# Shaping a minibinder against a Sorangium PD-(D/E)XK protein

The target is a PD-(D/E)XK endonuclease-like domain-containing protein from the bacterium Sorangium cellulosum. The sequence used here may be a single domain of it.

Target sequence: MPRPDLTVSRGGRVVMVLDTKYRDLAAKEIGDGILYQLSIYGVAFCPAEPAPPVPVVALYPGDASRAEETAVELCAPGRRPIPIYLRPVEWVEASRAVRSAGGRSRAVALAEGWIRAT

The starting minibinder, 72 residues long: NKVTVAEADKARADALKKIDELAGGSPALSGTLKIQVSIGLAARANGREIPSRFTKEIYKIVDLLDYAERVQ

Here is the predicted structure of the unmutated complex.
């Protein structure tokens, strides 16, 4: 079983797979190798019907909180489509919030935005 | 229930020291760890469980930051 960096669970069920990338990934610069790696997570965590497919979200440092994410859907024979999102996150703002007295609520608010289902 | 300002400051300093130690001087890894810590904080705030490949150290950091919030 591959081991992603993080999973989000609700009611004991995984509802999202998260992977964090150590480098700046522009949507136009994202190569097939990254999408293939993420598809392996999607296959491994795909639940049996009737549970919905589990999205795979790659989080990477972005320039702004409103930077556009890339969304793709990977199809394989005999499998349900796997939703994959490449999501830029507020790296500098999150770093500042984590370091600051009273910054926990801001860090939580940012992270809630990153892990919402789309 | 509540902790002093000094205890909160120390807990936050200890959390940041652990992040720096794990990052080993890498700005990219330091940033990524803070992303993972922020998600852990959100999971705790919402009663979610988030398993992680960096499990013991990320959870220790989240615990310290949650403790630091008890000052209020």
């Amino acid at each position: 079983m591959p081991r992603p960096d993080l999973t989000v669970s609700r009611g004991g069920r995984v509802v999202m797979v998260l992977d964090t990338k150590y480098r700046d990934l522009a949507a136009k610069e994202i190569g097939d190798g990254i999408l293939y790696q993420l598809s392996i997570y999607g296959v491994a965590f795909c639940p049996a019907e009737p549970a919905p497919p589990v999205p795979v979200v790659a989080l990477y440092p972005g320039d702004a909180s409103r930077a556009e994410e890339t969304a793709v859907e990977l199809c394989a024979p005999g499998r349900r489509p796997i939703p994959i999102y490449l999501r830029p996150v507020e790296w500098v703002e999150a770093s500042r919030a984590v370091r600051s007295a009273g910054g926990r609520s801001r860090a939580v608010a940012l992270a809630e935005g990153w892990i919402r289902a789309t | 229930n509540k902790v002093t300002v000094a205890e909160a400051d120390k807990a936050r300093a200890d959390a940041l020291k652990k992040i720096d130690e794990l990052a080993g001087g890498s700005p990219a890894l330091s940033g990524t760890l803070k992303i993972q810590v922020s998600i852990g904080l959100a999971a705790r705030a919402n009663g979610r469980e988030i398993p992680s490949r960096f499990t013991k150290e990320i959870y220790k950091i989240v615990d310290l930051l949650d403790y630091a919030e008890r000052v209020q």

The site spans strands and helices of the target. Its hydrophobic middle includes Leu6, Val89, Trp91, Trp114 and Ile115, with Tyr22, Arg99, Arg104 and Glu112 around it. The binder lays its second helix across this surface, while its first and third helices reach the margins.

All structures and outcomes here are computed, and none has been checked by experiment. Each design is made from, and compared with, the best so far, called the current lead. Changes always refer to binder residues.

## 1. Ile50Trp, Asp66Tyr and Glu69Gln

With Ile50Trp, Asp66Tyr and Glu69Gln together, computed binding drops far below that of the starting design. Originally, the binder's third helix meets target Arg104 through Glu69 and a salt bridge from Asp66, while strand residue Ile50 grazes target Thr7. The variant cannot be placed reliably on the target. Losing both negative charges may hurt, as may the bulky tryptophan, but the effects cannot be separated.

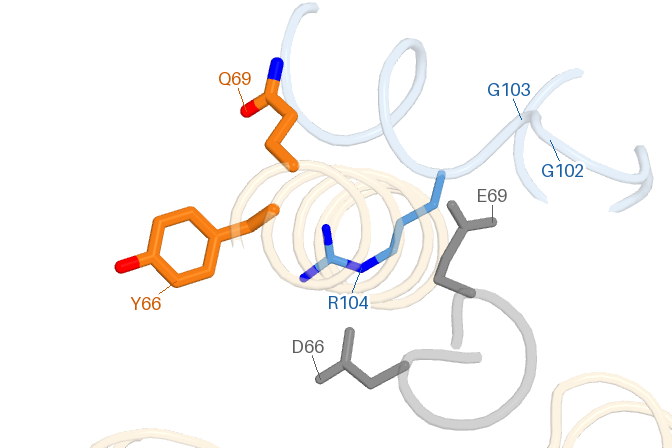
Asp66Tyr and Glu69Gln laid onto the earlier pose near target Arg104, with old side chains gray, new ones orange and target residues blue. Here and below, any dashes link polar atoms that lie close in one sampled model; some don't hold up in repeat predictions, and the text doesn't count them.

## 2. Lys34His

Lys34His, in the second helix, comes out ahead in the prediction. The lysine hydrogen-bonds to target Ser95 but holds its positive charge near target Arg99. Histidine keeps that bond and is mostly neutral, so it probably eases the repulsion. Binder Glu49 also gains a backbone hydrogen bond with target Ser9. This design becomes the current lead.

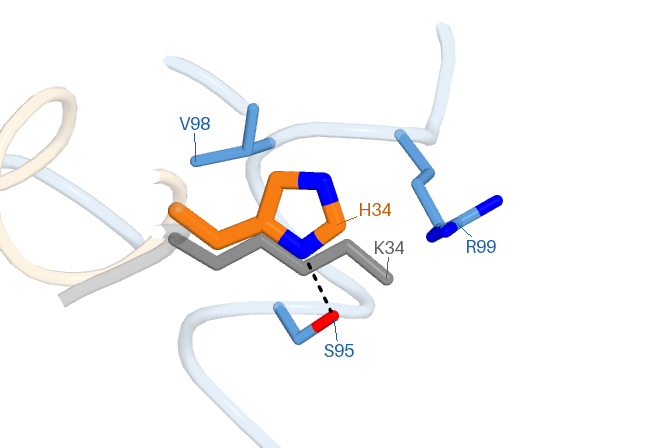
Lys34His beside target Ser95, Val98 and Arg99.

## 3. Ser30Ala

Computed binding goes up with Ser30Ala, and the change is kept. Serine only brushes target Arg99, and alanine has no lasting target contact, so the benefit looks indirect. Alanine favors helices and may steady the second one. Elsewhere, target Arg99 gains a salt bridge from binder Asp20 and a hydrogen bond from binder His34.

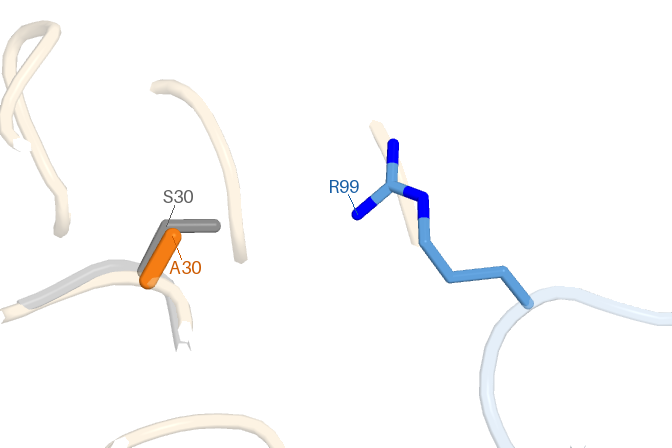
Ser30Ala near target Arg99.

## 4. Ala28Ile, Val37Ala and Ala42Asp

Combining Ala28Ile, Val37Ala and Ala42Asp in the second helix puts the design far behind in the prediction. Position 28 still meets target Tyr22, while the shortened residue 37 nearly loses target Val98. Binder Asp42 brings a charge against the target's nonpolar Val108 and Ala111, close to its negative Glu112. That mismatch is a plausible cause, though it is not tested alone.

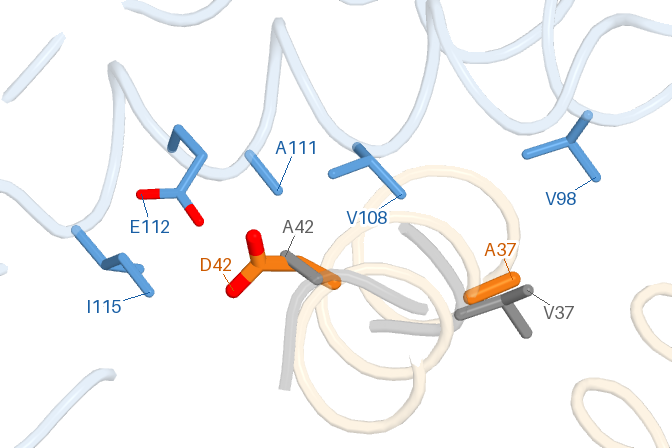
Ala42Asp and Val37Ala with target Val98, Val108, Ala111 and Glu112.

## 5. Arg48Ile

Arg48Ile leaves computed binding about where it was. This binder loop arginine sits near the like charge of target Arg10. Isoleucine removes that pairing but only skims target Val8, Ser9 and Arg10. Any repulsion here seems to cost little, and the current lead keeps its arginine.

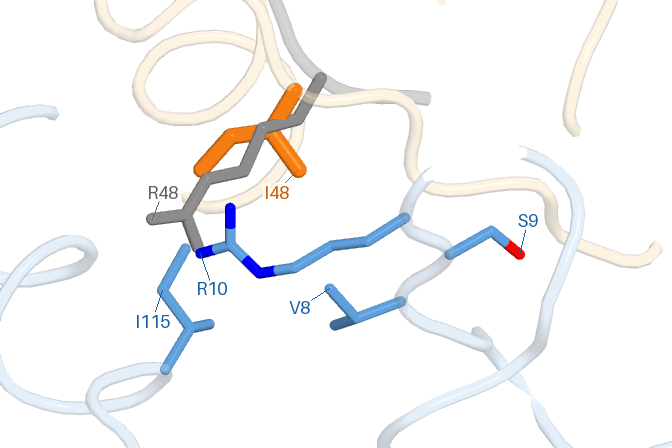
Arg48Ile alongside target Val8, Ser9 and Arg10.

## 6. Pro27Glu, Gly31Phe and Pro51Asp

The design carrying Pro27Glu, Gly31Phe and Pro51Asp moves ahead in the prediction. In the second helix, Gly31 hardly reaches target Trp91, whereas phenylalanine nestles among target Thr20, Tyr22, Tyr60, Pro61, Val89 and Trp91. Binder Glu27 adds a hydrogen bond to target Tyr22, and strand position 51 keeps its backbone bond with target Thr7.

Filling an aromatic pocket is an attractive explanation, although the gain belongs to the three changes as a group. All are carried forward, despite the loss of the binder's Asp20 salt bridge and of the bond from its His34 to target Ser95.

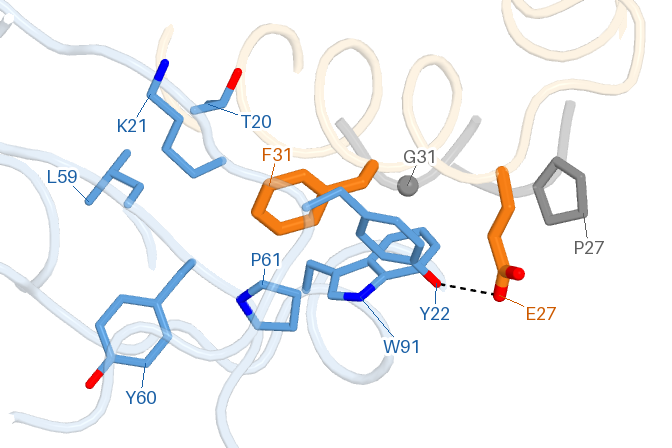
Gly31Phe and Pro27Glu with target Thr20, Tyr22, Tyr60, Pro61 and Trp91.

## 7. Glu49His

Glu49His finishes level with the current lead in the prediction and is not kept. Both residues pair the binder's strand with target Ser9 through a backbone hydrogen bond. Such a bond needs no particular side chain, which probably explains the tolerance.

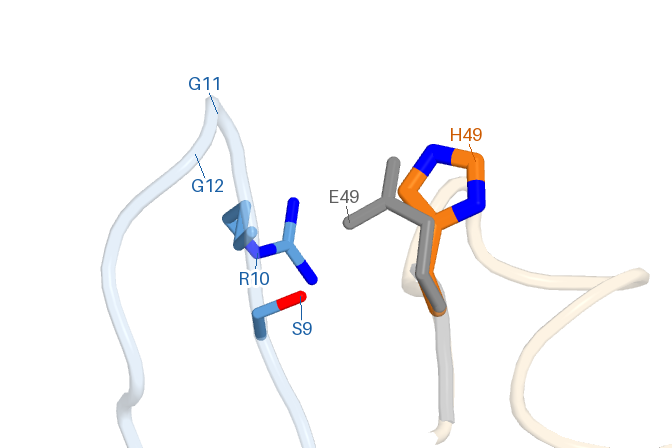
Glu49His next to target Ser9 and Arg10.

## 8. Ile39Val

Computed binding holds steady with Ile39Val. Valine is one carbon smaller, yet from the second helix it still reaches target Leu6, Trp114 and Ile115. This hydrophobic patch appears to accept either branched side chain, and isoleucine stays.

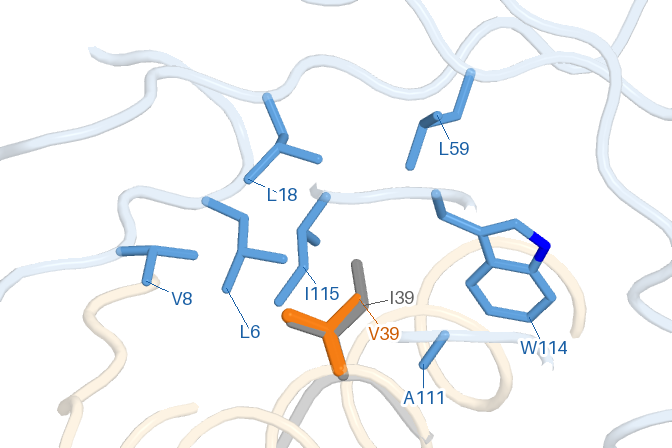
Ile39Val among target Leu6, Trp114 and Ile115.

## 9. Ile35Leu

The prediction for Ile35Leu is essentially a tie. Leucine keeps this second-helix position against target Val89, Trp91 and Trp114, and trades target Thr20 for Leu59. Equal size and similar greasiness seem to count for more than where the chain branches. The current lead is unchanged.

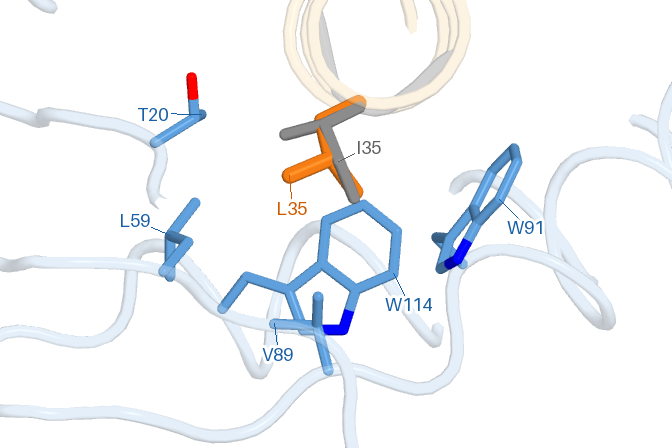
Ile35Leu with target Thr20, Leu59, Val89, Trp91 and Trp114.

## 10. Ala28Val

Ala28Val makes no real difference to computed binding. Both residues rest against target Tyr22 from the early part of the second helix. The extra carbons find no new partner, and alanine remains.

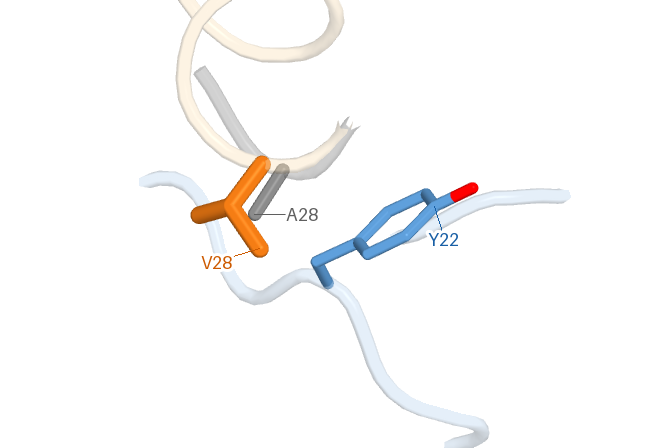
Ala28Val beside target Tyr22.

## 11. Arg48Tyr

With Arg48Tyr, the design comes out neither ahead nor behind in the prediction. In the current lead, the loop arginine lies against target Val8 and Arg10. Tyrosine keeps both contacts, adds target Val15 and removes the like charge. As with isoleucine, tidier chemistry here brings no benefit, so the change is dropped.

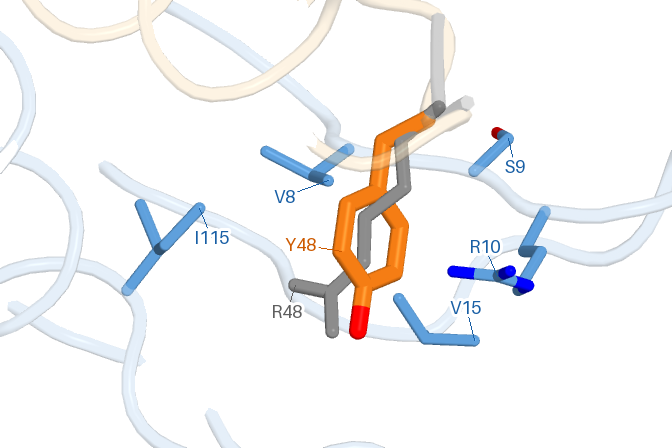
Arg48Tyr near target Val8, Arg10 and Val15.

## 12. Ile35Tyr, Ser38Phe and Ser52Lys

Ile35Tyr, Ser38Phe and Ser52Lys together send computed binding sharply down. Binder residue 35 gives up target Val89, Trp91 and Trp114 and instead hydrogen-bonds to target Asp5. Phenylalanine at 38 spreads beyond target Trp114 to Ala94, Ser95, Val98 and Ala107, and the loop lysine bonds to the backbone of target Asp5.

Two large rings a helical turn apart may crowd the middle of the interface, though no single change can be blamed. New contacts do not guarantee a better fit.

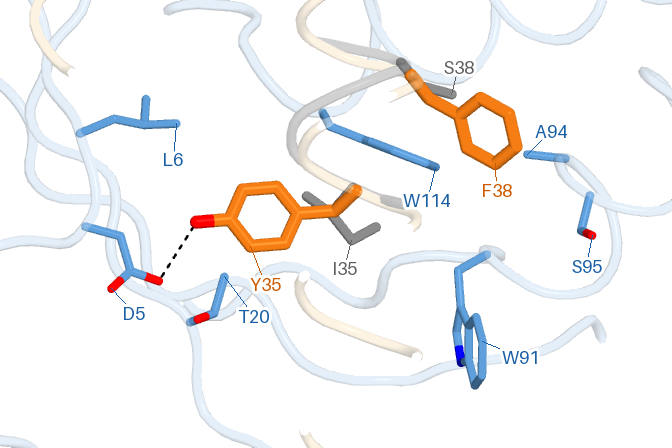
Ile35Tyr and Ser38Phe with target Asp5, Leu6, Trp91, Ser95 and Trp114.

## 13. Glu69Thr

Glu69Thr, in the third helix, matches the current lead in the prediction and is set aside. Threonine touches target Arg104 as glutamate does, so a negative charge at 69 seems unnecessary. This hints that the loss in design 1 owes more to the other two changes.

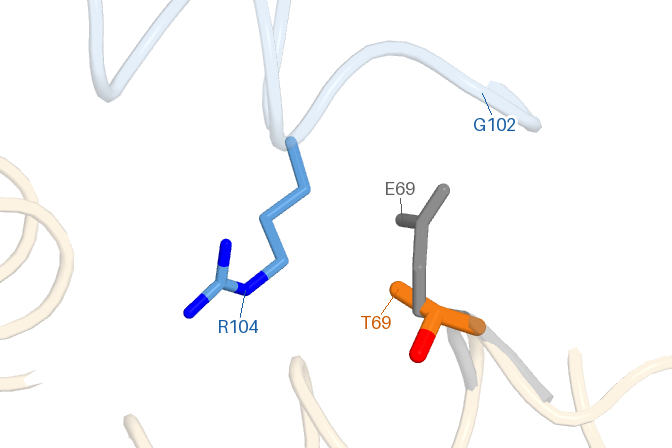
Glu69Thr near target Gly102 and Arg104.

## 14. Glu27Pro

Restoring the original residue with Glu27Pro leaves computed binding much the same. Proline loses the hydrogen bond to target Tyr22 but stays in contact with it. Glutamate remains in the current lead, yet the gain in design 6 apparently rests on binder Phe31, Asp51 or both.

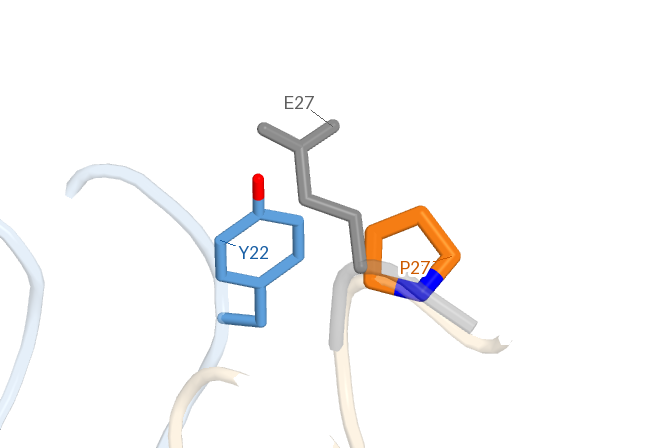
Glu27Pro beside target Tyr22.

## 15. Arg12Lys, Phe31Asp and Ile39Phe

A design with Arg12Lys, Phe31Asp and Ile39Phe falls far behind in the prediction. It has no dependable bound arrangement, so only the old contacts offer clues. Arg12, in the binder's first helix, lies against target Ser100 and Ala101, and lysine is a mild substitute. More suspect are the charge replacing a ring in the aromatic pocket and the added bulk facing target Leu6, Trp114 and Ile115, but their shares are unknown.

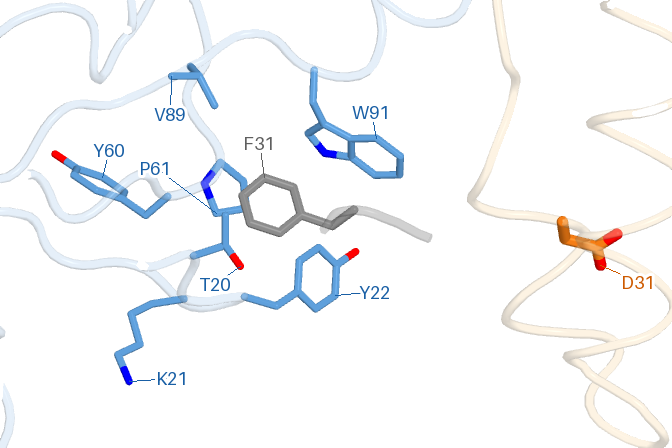
Phe31Asp laid onto the earlier pose among target Tyr22, Tyr60, Pro61 and Trp91.

## 16. Phe31Tyr

Phe31Tyr comes out even in the prediction. The ring keeps most of its pocket contacts, and tyrosine adds hydrogen bonds to the backbone of target Lys21, Leu59 and Tyr60. Those bonds may only repay the cost of taking a hydroxyl out of water. Phenylalanine stays.

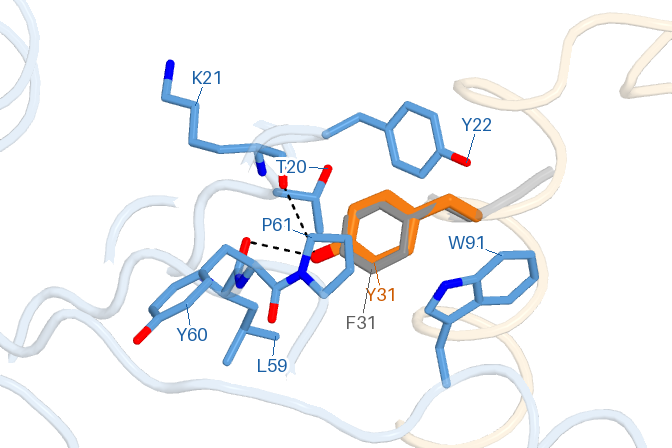
Phe31Tyr with target Lys21, Tyr22, Leu59, Tyr60 and Trp91.

## 17. Ile39Tyr

Computed binding goes down steeply with Ile39Tyr alone. Tyrosine retains target Leu6, Trp114 and Ile115 and also reaches Leu18, Leu59 and Ala111, but forms no hydrogen bond with the target. Meanwhile, binder Ile35 loses target Trp91. Since valine is tolerated, the likely trouble is an oversized ring with a polar tip in a nonpolar space.

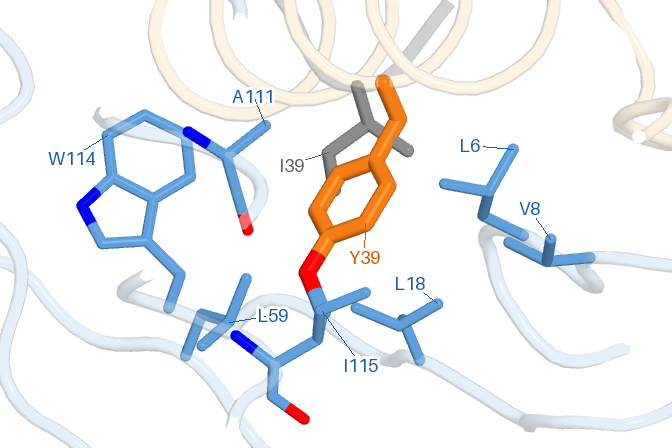
Ile39Tyr among target Leu6, Leu18, Leu59, Ala111, Trp114 and Ile115.

## 18. Leu16Ala

Leu16Ala has little effect on computed binding and is not adopted. Leucine leans on target Arg99 from the first helix, while alanine scarcely reaches it. This outlying contact appears dispensable.

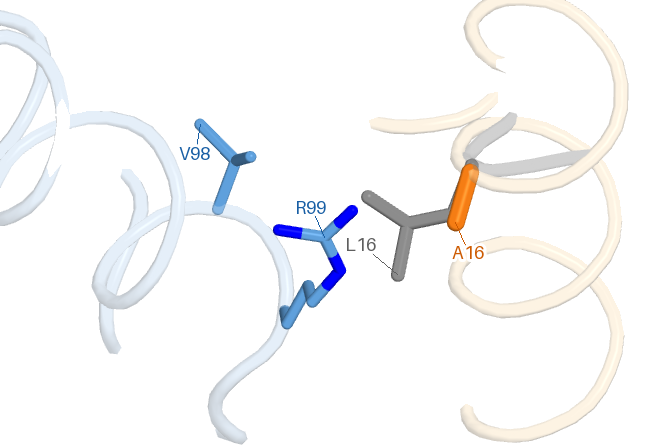
Leu16Ala near target Val98 and Arg99.

## The resulting binder

Design 6 is the best overall, far ahead of the start in the prediction and with a confidently modelled interface. It carries Pro27Glu, Ser30Ala, Gly31Phe, Lys34His and Pro51Asp.

Final sequence: NKVTVAEADKARADALKKIDELAGGSEALAFTLHIQVSIGLAARANGREIDSRFTKEIYKIVDLLDYAERVQ

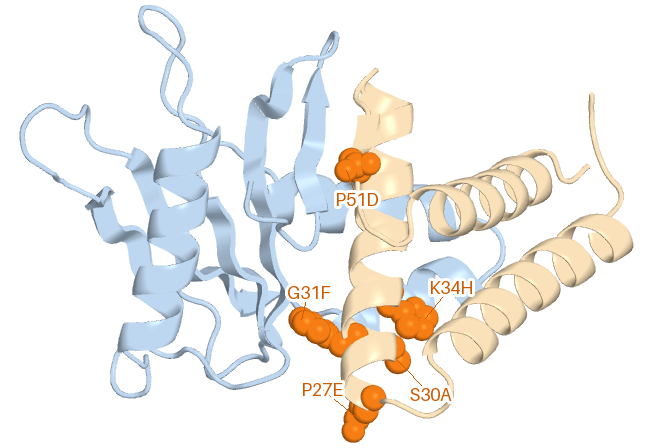
The whole final complex, with the target pale blue, the binder pale orange and side chains that differ from the start as orange spheres.

## What this target wants from a binder

The predictions favor a helix with well-sized hydrophobic side chains at binder positions 31, 35 and 39. Position 31 suits phenylalanine or tyrosine, between target Tyr22, Tyr60 and Trp91. Position 35 suits isoleucine or leucine against target Trp91 and Trp114, and position 39 suits isoleucine or valine against target Leu6 and Ile115.

Around that core, they favor alanine over serine at 30, and histidine over lysine at 34, near target Arg99. Binder positions 49 and 51 pair with the target's strand through their backbones. The salt bridge from binder Asp66 to target Arg104 is prudent to keep, though never tested alone. Positions 16, 27, 28, 48, 49 and 69 tolerate the single changes tried.

The clearest thing to avoid is tyrosine at 39. On the weaker evidence of combined changes, the predictions also disfavor aspartate against nonpolar surfaces at 31 or 42, and large rings at 35, 38 or 50.